# Editing a nanobody against an archaeal glutaredoxin domain

The starting design is a 113-residue nanobody that sits against loops and a helical stretch of a glutaredoxin domain-containing protein from a Thorarchaeota archaeon.

Target sequence: MPIGQPFQNLYQQRSSQILQPIRRENVAAVARTEIYTAPECPHSKALKEFLNENKIPYDEKCVLTSPETLGELKEVSGQMAVPVTVIEGEAFVGFDRRAQRRIKRKLGV

Starting nanobody: DVQLQASGGGSVQAGGSLRLSCVASQNINDDFLVGWYRQVPGSQRERVALILAELPFPAGSVEGRFTISRDNAKNSIYLQMNNLKPEDSAVYYCRAIESSDYWGQGTQVTVSS

Backbone model:
């Protein structure tokens, strides 16, 4: 984990400062990884452990909470499956060995 | 518009079993997140179990005792409830979610000591 809870601070600063004009060092890389998960899902847990171990910040959305989040899942991945990792607009479905390799390559880890 | 009809509730002694059924008025395919919630008077509805496509997500309090399933060909959602406890007593509501949020009318489950 980089510093404490920087993602909450980055979110607040995005609404007040980061958006314009943004220098490159002010761009929050953390906001570029989103994951769609469900509670009691072993692959969702494994994905989070992997991201935490590699210090990759992410925003988590639980698909069981609302029609809006469920609709997002279908739109970004085309499947009703969890987990889904979205990095720079590209969706990676699941967390089997193939998905994990592709995610590692996308993240540079 | 989807209408949901829940049934199968009733009174049982602790340790008993019940099977809830919910029938939808229209086709429910795998794009629908479907499942069951329950409510005791004075509390908010709580998730019991949902199923996303073929993947069940039971709440921790019922894992191992309740099994959710769906049969898309019959537009039906089921909850098999085993080893029932008094704290499982509630009105059980089925729910179907896609672009809109649909609820059934509920079926009462009463588990006595």

All structures and outcomes here are computed predictions about the interface, not measurements. Residues are numbered sequentially along each chain, without an antibody numbering scheme.

The binder's Leu33 (CDR1), Leu50 and Phe57 (CDR2) gather around target Leu64. Binder Leu52 lies against target Met80, Ala81 and Val82, while Ile97 (CDR3) covers target Pro67 and Leu70. Salt bridges join binder Asp31 to target Lys74 and framework Arg47 to target Glu40. Each mutant is made from, and compared with, the best design so far, called the parent sequence.

## L33F

Binder Leu33 rests against target Leu64 and Leu70. Does L33F reduce the predicted affinity?

Yes, sharply, and the edit is dropped. The mutant has no reliable modelled pose. A rigid aromatic ring may be too bulky for the space beside these leucines.

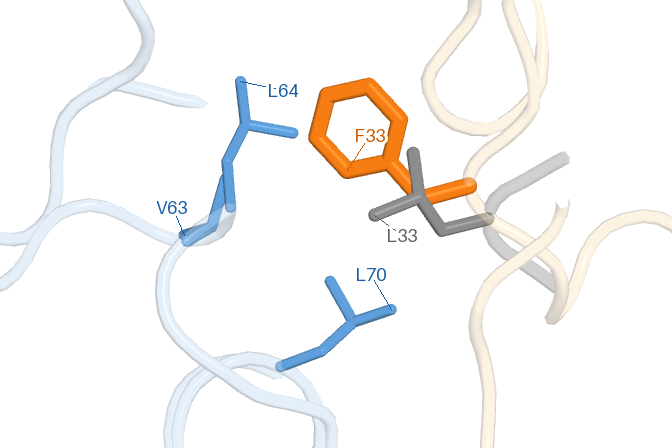
L33F beside target Val63, Leu64 and Leu70, with the old side chain gray, the new one orange and target residues blue. Dashes in these pictures mark polar contacts in a single prediction; the text counts only contacts that most of the models share.

## P58Y

Pro58 in CDR2 only grazes target Glu40. Does the P58Y mutant gain or lose affinity?

Neither: predicted affinity is about the same, and the parent sequence stays. Tyrosine also just grazes Glu40, while binder Phe57 loses contact with target Leu64. The added ring seems to find little to hold.

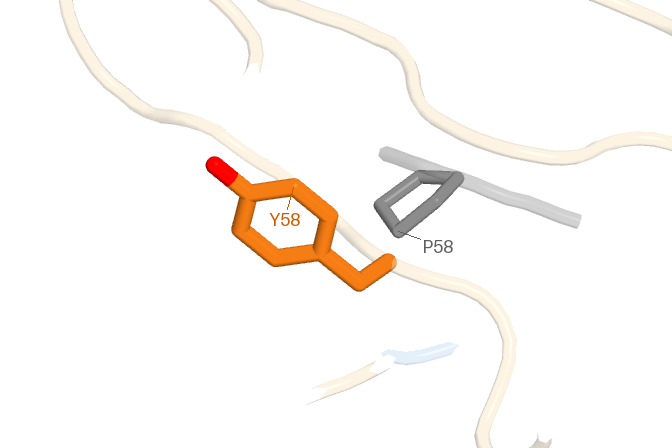
P58Y, with no target residue near enough to draw.

## D31E, F57Y and P58W

Binder Asp31 pairs with target Lys74, Phe57 contacts target Ala38, Cys41, Leu64 and Val82, and Pro58 skims target Glu40. What do D31E, F57Y and P58W together do to binding?

They impair predicted binding and are not kept. No dependable pose emerges, and the loss cannot be assigned to any one edit.

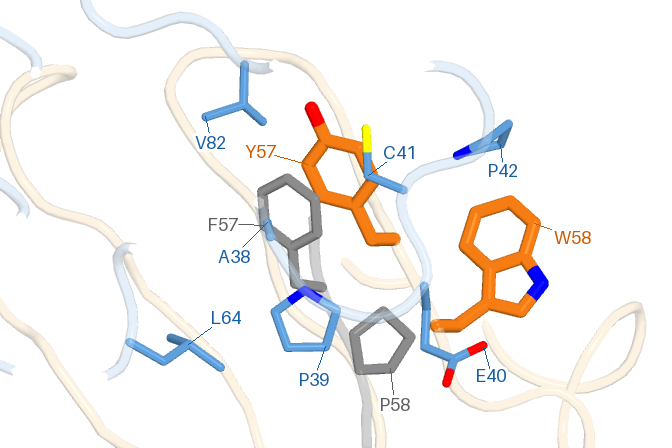
F57Y and P58W with target residues including Glu40, Cys41, Pro42 and Val82.

## L52E

Leu52 in CDR2 nestles against target Met80, Ala81 and Val82. Does L52E reduce affinity?

Yes, predicted affinity falls steeply, so leucine stays. The mutant cannot be placed with confidence, probably because burying a carboxylate against this nonpolar patch would strip away its water without supplying a partner charge.

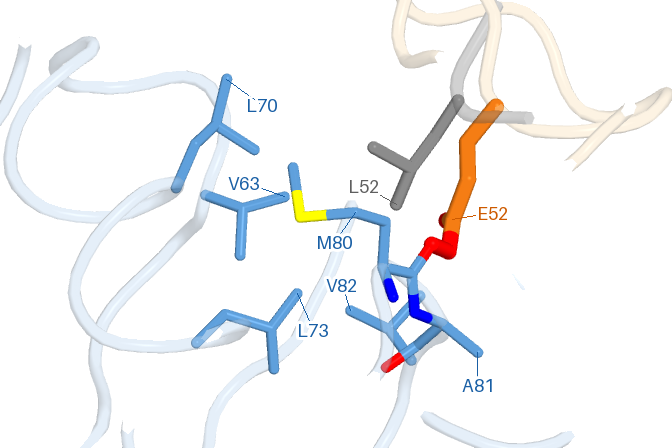
L52E among target residues including Met80, Ala81 and Val82.

## F57Y

Binder Phe57 touches target Ala38, Cys41, Leu64 and Val82, and F57Y adds a hydroxyl to its ring. Does this mutant gain or lose affinity?

It gains predicted affinity and becomes the parent sequence. Tyr57 lies against target Glu40, Cys41, Pro42 and Val82. Binder Leu33 also picks up target Val63, and binder Arg47 reaches target Pro39. A ring with a polar tip may suit the loop around Cys41 better, letting its neighbors settle closer.

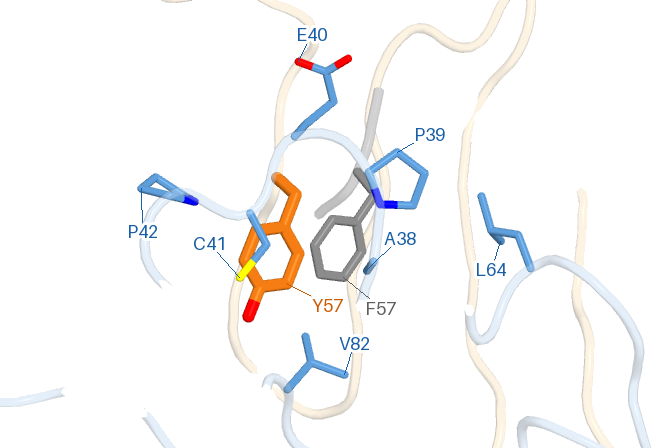
F57Y with target Ala38 through Pro42, Leu64 and Val82.

## D30S

Asp30 in CDR1 makes only glancing contact with target Met80. What does D30S do to binding?

It impairs predicted binding, so aspartate remains. Serine touches Met80 just as lightly, but binder Tyr57 loses target Glu40 and Pro42. The local contacts do not explain this, and the effect may be indirect.

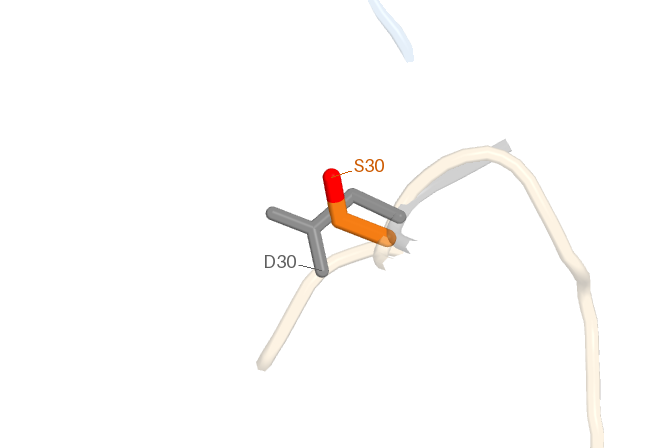
D30S, with no target residue within drawing range.

## D31E, L33I and L52D

Binder Asp31 forms a salt bridge with target Lys74, Leu33 meets target Val63, Leu64 and Leu70, and Leu52 covers target Met80 through Val82. Do D31E, L33I and L52D together reduce affinity?

Yes, the predicted loss is large, and the set is discarded. There is no trustworthy pose to inspect. L52D is a plausible culprit because, like L52E, it brings an acid to a nonpolar patch, but this mutant does not isolate it.

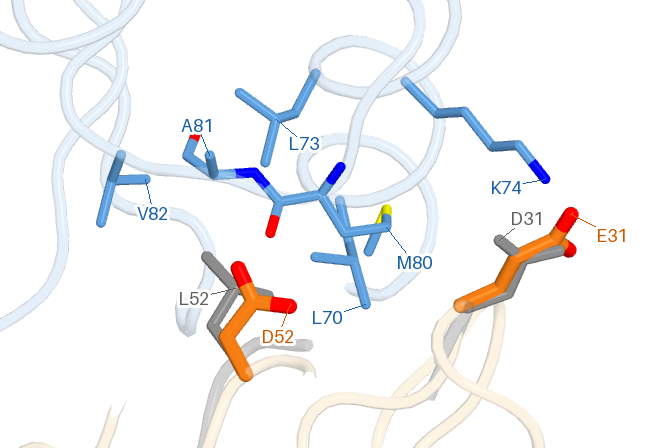
L52D and D31E, laid onto the earlier design's pose, with target residues including Lys74, Met80 and Val82.

## E98D

Glu98 in CDR3 brushes target Pro67 and Leu70, and E98D shortens it while keeping the charge. Does the mutant gain or lose affinity?

It loses predicted affinity and is set aside. Asp98 brushes the same residues, but binder Asp31 loses its salt bridge to target Lys74, and binder Tyr57 parts from target Glu40 and Pro42. The shorter acid may alter CDR3 enough to shift how the nanobody sits.

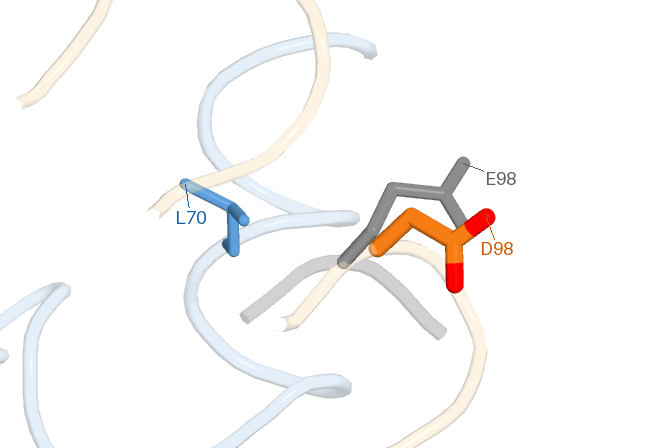
E98D next to target Leu70.

## D30L, L52T and A53G

Binder Asp30 grazes target Met80, binder Ala53 presses against it, and binder Leu52 spans target Met80 through Val82. What do D30L, L52T and A53G do to binding?

They severely impair predicted binding, and the parent sequence stands. The pose is too uncertain to read. Threonine may be too short and polar to replace Leu52, though the other edits could contribute.

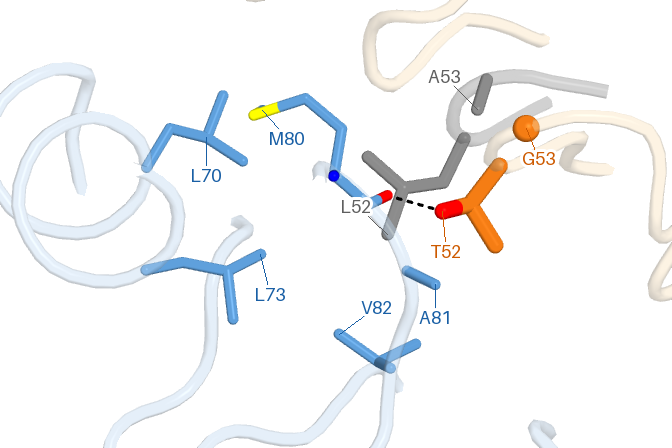
L52T and A53G with target Leu70, Leu73 and Met80 through Val82.

## S100G

Ser100 in CDR3 lightly touches target Pro67. Does S100G reduce affinity?

No, it raises predicted affinity and is carried forward. Gly100 still has little contact with Pro67, but neighboring binder Asp101 now rests against that proline. Glycine's backbone freedom may let the loop bend closer.

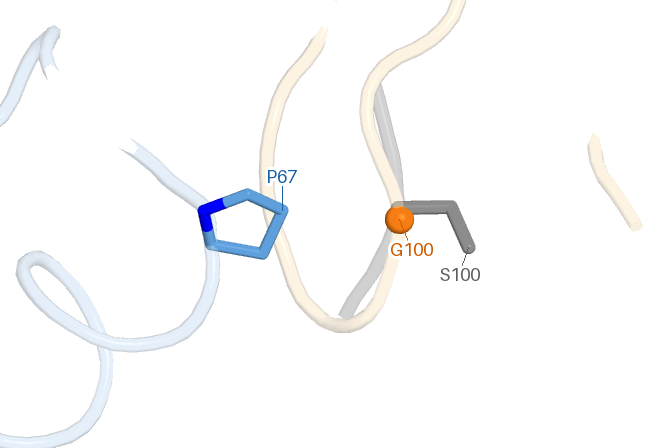
S100G beside target Pro67.

## S99T

Binder Ser99 also skims target Pro67, and S99T adds a methyl group. Does the mutant gain or lose affinity?

Neither: computed affinity hardly moves, and serine stays. Thr99 remains at the fringe of Pro67, where the methyl probably has little to do. Binder Tyr57 regains target Val82, a contact that has lapsed in the parent sequence, without clear benefit.

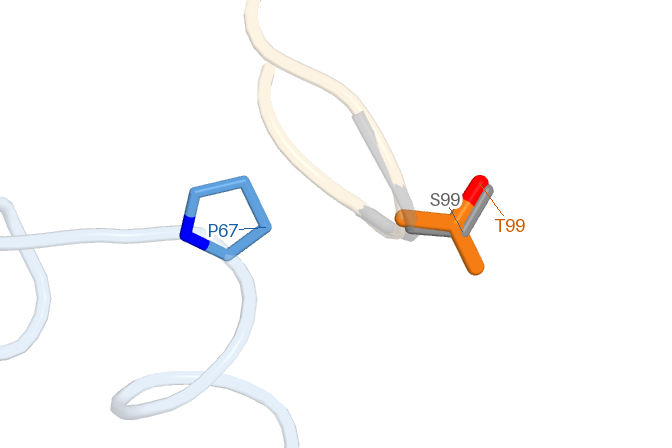
S99T beside target Pro67.

## Y57F

Binder Tyr57 now lies along target Glu40, Cys41 and Pro42. What does Y57F, which restores the starting residue, do to binding?

It greatly impairs predicted binding, so tyrosine is retained. Phe57 contacts target Ala38, Cys41 and Val82, giving up Glu40 and Pro42. Together with F57Y, this suggests that the hydroxyl matters, perhaps by positioning the ring along the target loop.

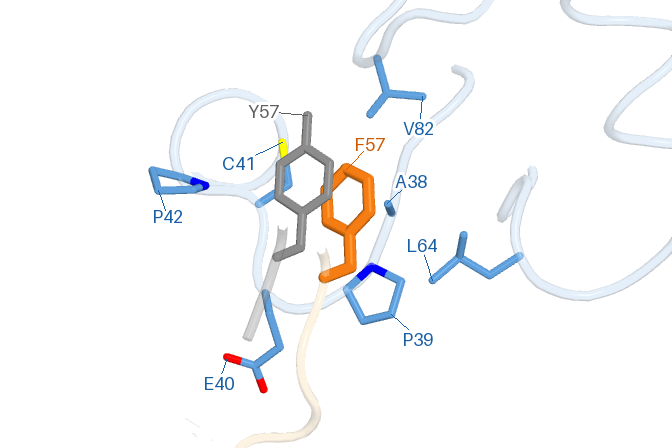
Y57F with target Ala38 through Pro42, Leu64 and Val82.

## A53G

Ala53 in CDR2 sits against target Met80. Does A53G, made alone, reduce affinity?

No, predicted affinity rises, and the edit joins the parent sequence. Gly53 only grazes Met80, so added contact is not the explanation. Removing the methyl may relieve crowding or free the backbone next to binder Leu52. This also makes A53G a less likely cause of the earlier loss with D30L and L52T.

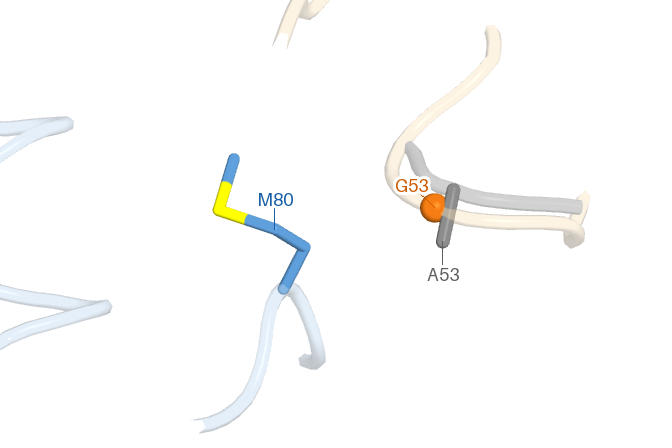
A53G next to target Met80.

## E54S

Glu54 in CDR2 has no lasting contact with the target. Does the E54S mutant gain or lose affinity?

Neither: predicted affinity is essentially unchanged, and the edit is not kept. Serine finds no steady partner either, suggesting that this side chain contributes little to the interface.

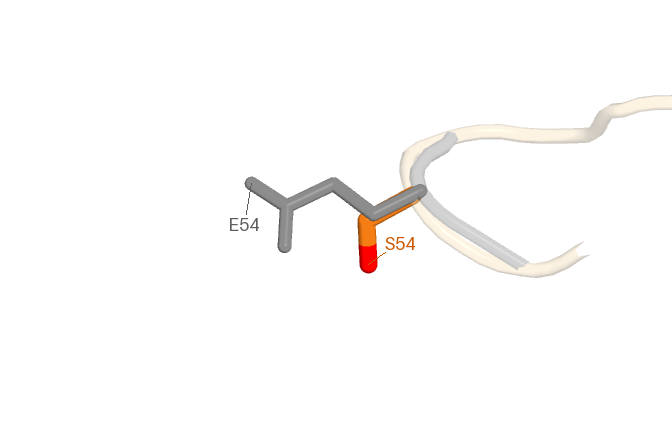
E54S, with no target residue close enough to show.

## S99T with Gly53 in place

Binder Ser99 still just reaches target Pro67, but the parent sequence now carries Gly53. What does S99T do to binding here?

It again leaves predicted binding about the same, and serine remains. Thr99 keeps the same faint contact, consistent with an edge position that accepts either small polar residue.

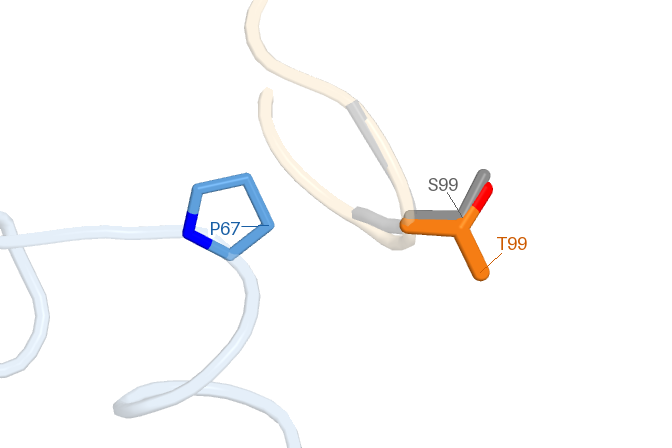
S99T and target Pro67.

## L33I, I97L and E98G

Binder Leu33 contacts target Val63, Leu64 and Leu70. Binder Ile97 covers target Pro67 and Leu70, which its neighbor Glu98 only brushes. Do L33I, I97L and E98G together reduce affinity?

No, they raise predicted affinity, and all three are carried forward. Ile33 keeps the same partners, Leu97 lies against target Leu64, Ser66 and Pro67, and Gly98 stays peripheral. Binder Arg95 gains a hydrogen bond to the backbone of target Leu64, while binder Asp31 loses its close packing with target Lys74.

Reshaped aliphatic side chains and a more flexible CDR3 may improve the fit, but no single edit can be credited. Isoleucine is at least tolerated at position 33 in this setting.

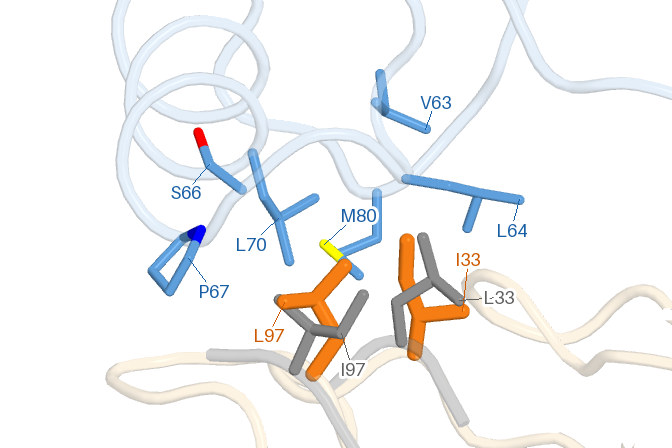
I97L and L33I with target residues including Val63, Leu64, Ser66, Pro67 and Leu70.

## G53R

Binder Gly53 has only slight contact with target Met80, and G53R introduces a long, charged side chain. Does the mutant gain or lose affinity?

It loses predicted affinity, so glycine stays. Arg53 merely skims target Gln79 and Met80, and binder Leu52 loses target Ala81. The extra bulk probably disturbs Leu52, in keeping with glycine also outperforming alanine here.

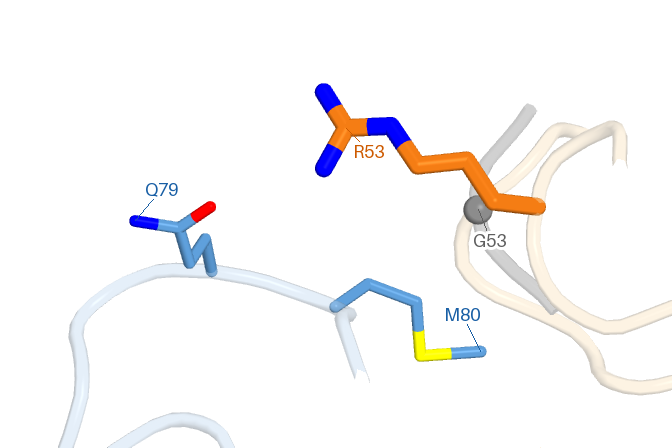
G53R beside target Gln79 and Met80.

## The final design and what the target wants

The best design carries L33I, A53G, F57Y, I97L, E98G and S100G. It is predicted to bind far better than the starting design, and its interface is modelled with confidence.

Final nanobody: DVQLQASGGGSVQAGGSLRLSCVASQNINDDFIVGWYRQVPGSQRERVALILGELPYPAGSVEGRFTISRDNAKNSIYLQMNNLKPEDSAVYYCRALGSGDYWGQGTQVTVSS

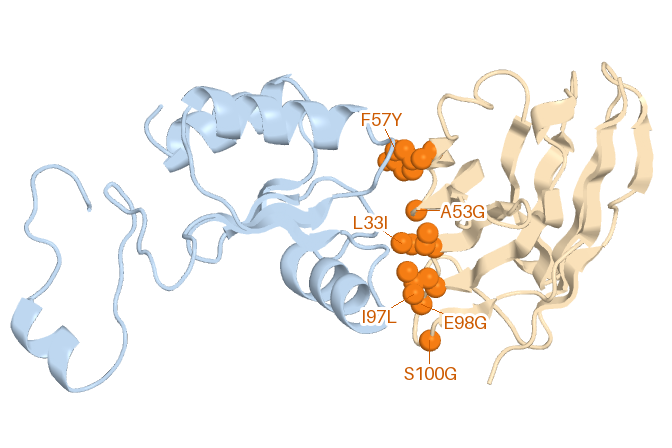
The final complex, with the target pale blue, the binder pale orange and side chains that differ from the start as orange spheres.

The predictions favor a core of medium-sized aliphatic side chains: binder Ile33 against target Val63, Leu64 and Leu70, binder Leu52 against target Met80 through Val82, and binder Leu97 against target Leu64, Ser66 and Pro67. At binder position 57, facing target Glu40 and Cys41, they prefer tyrosine to phenylalanine whichever way the swap is made.

Binder Leu50 adds contact with target Leu64, and polar binder residues complete the interface. Arg47 meets target Pro39 and forms a salt bridge with Glu40, Arg95 bonds to the backbone of target Leu64, Asp31 makes a backbone hydrogen bond with target Lys74, and Asp101 rests on target Pro67. None of these is edited alone, so their value is inferred from the modelled contacts.

Beside the core, the predictions favor glycine at binder positions 53 and 100, and accept it at 98 alongside L33I and I97L. They disfavor an acid at 52, phenylalanine at 33 and arginine at 53. Light contact does not make a position safe to change: P58Y, S99T and E54S are about neutral, but D30S and E98D both weaken predicted binding.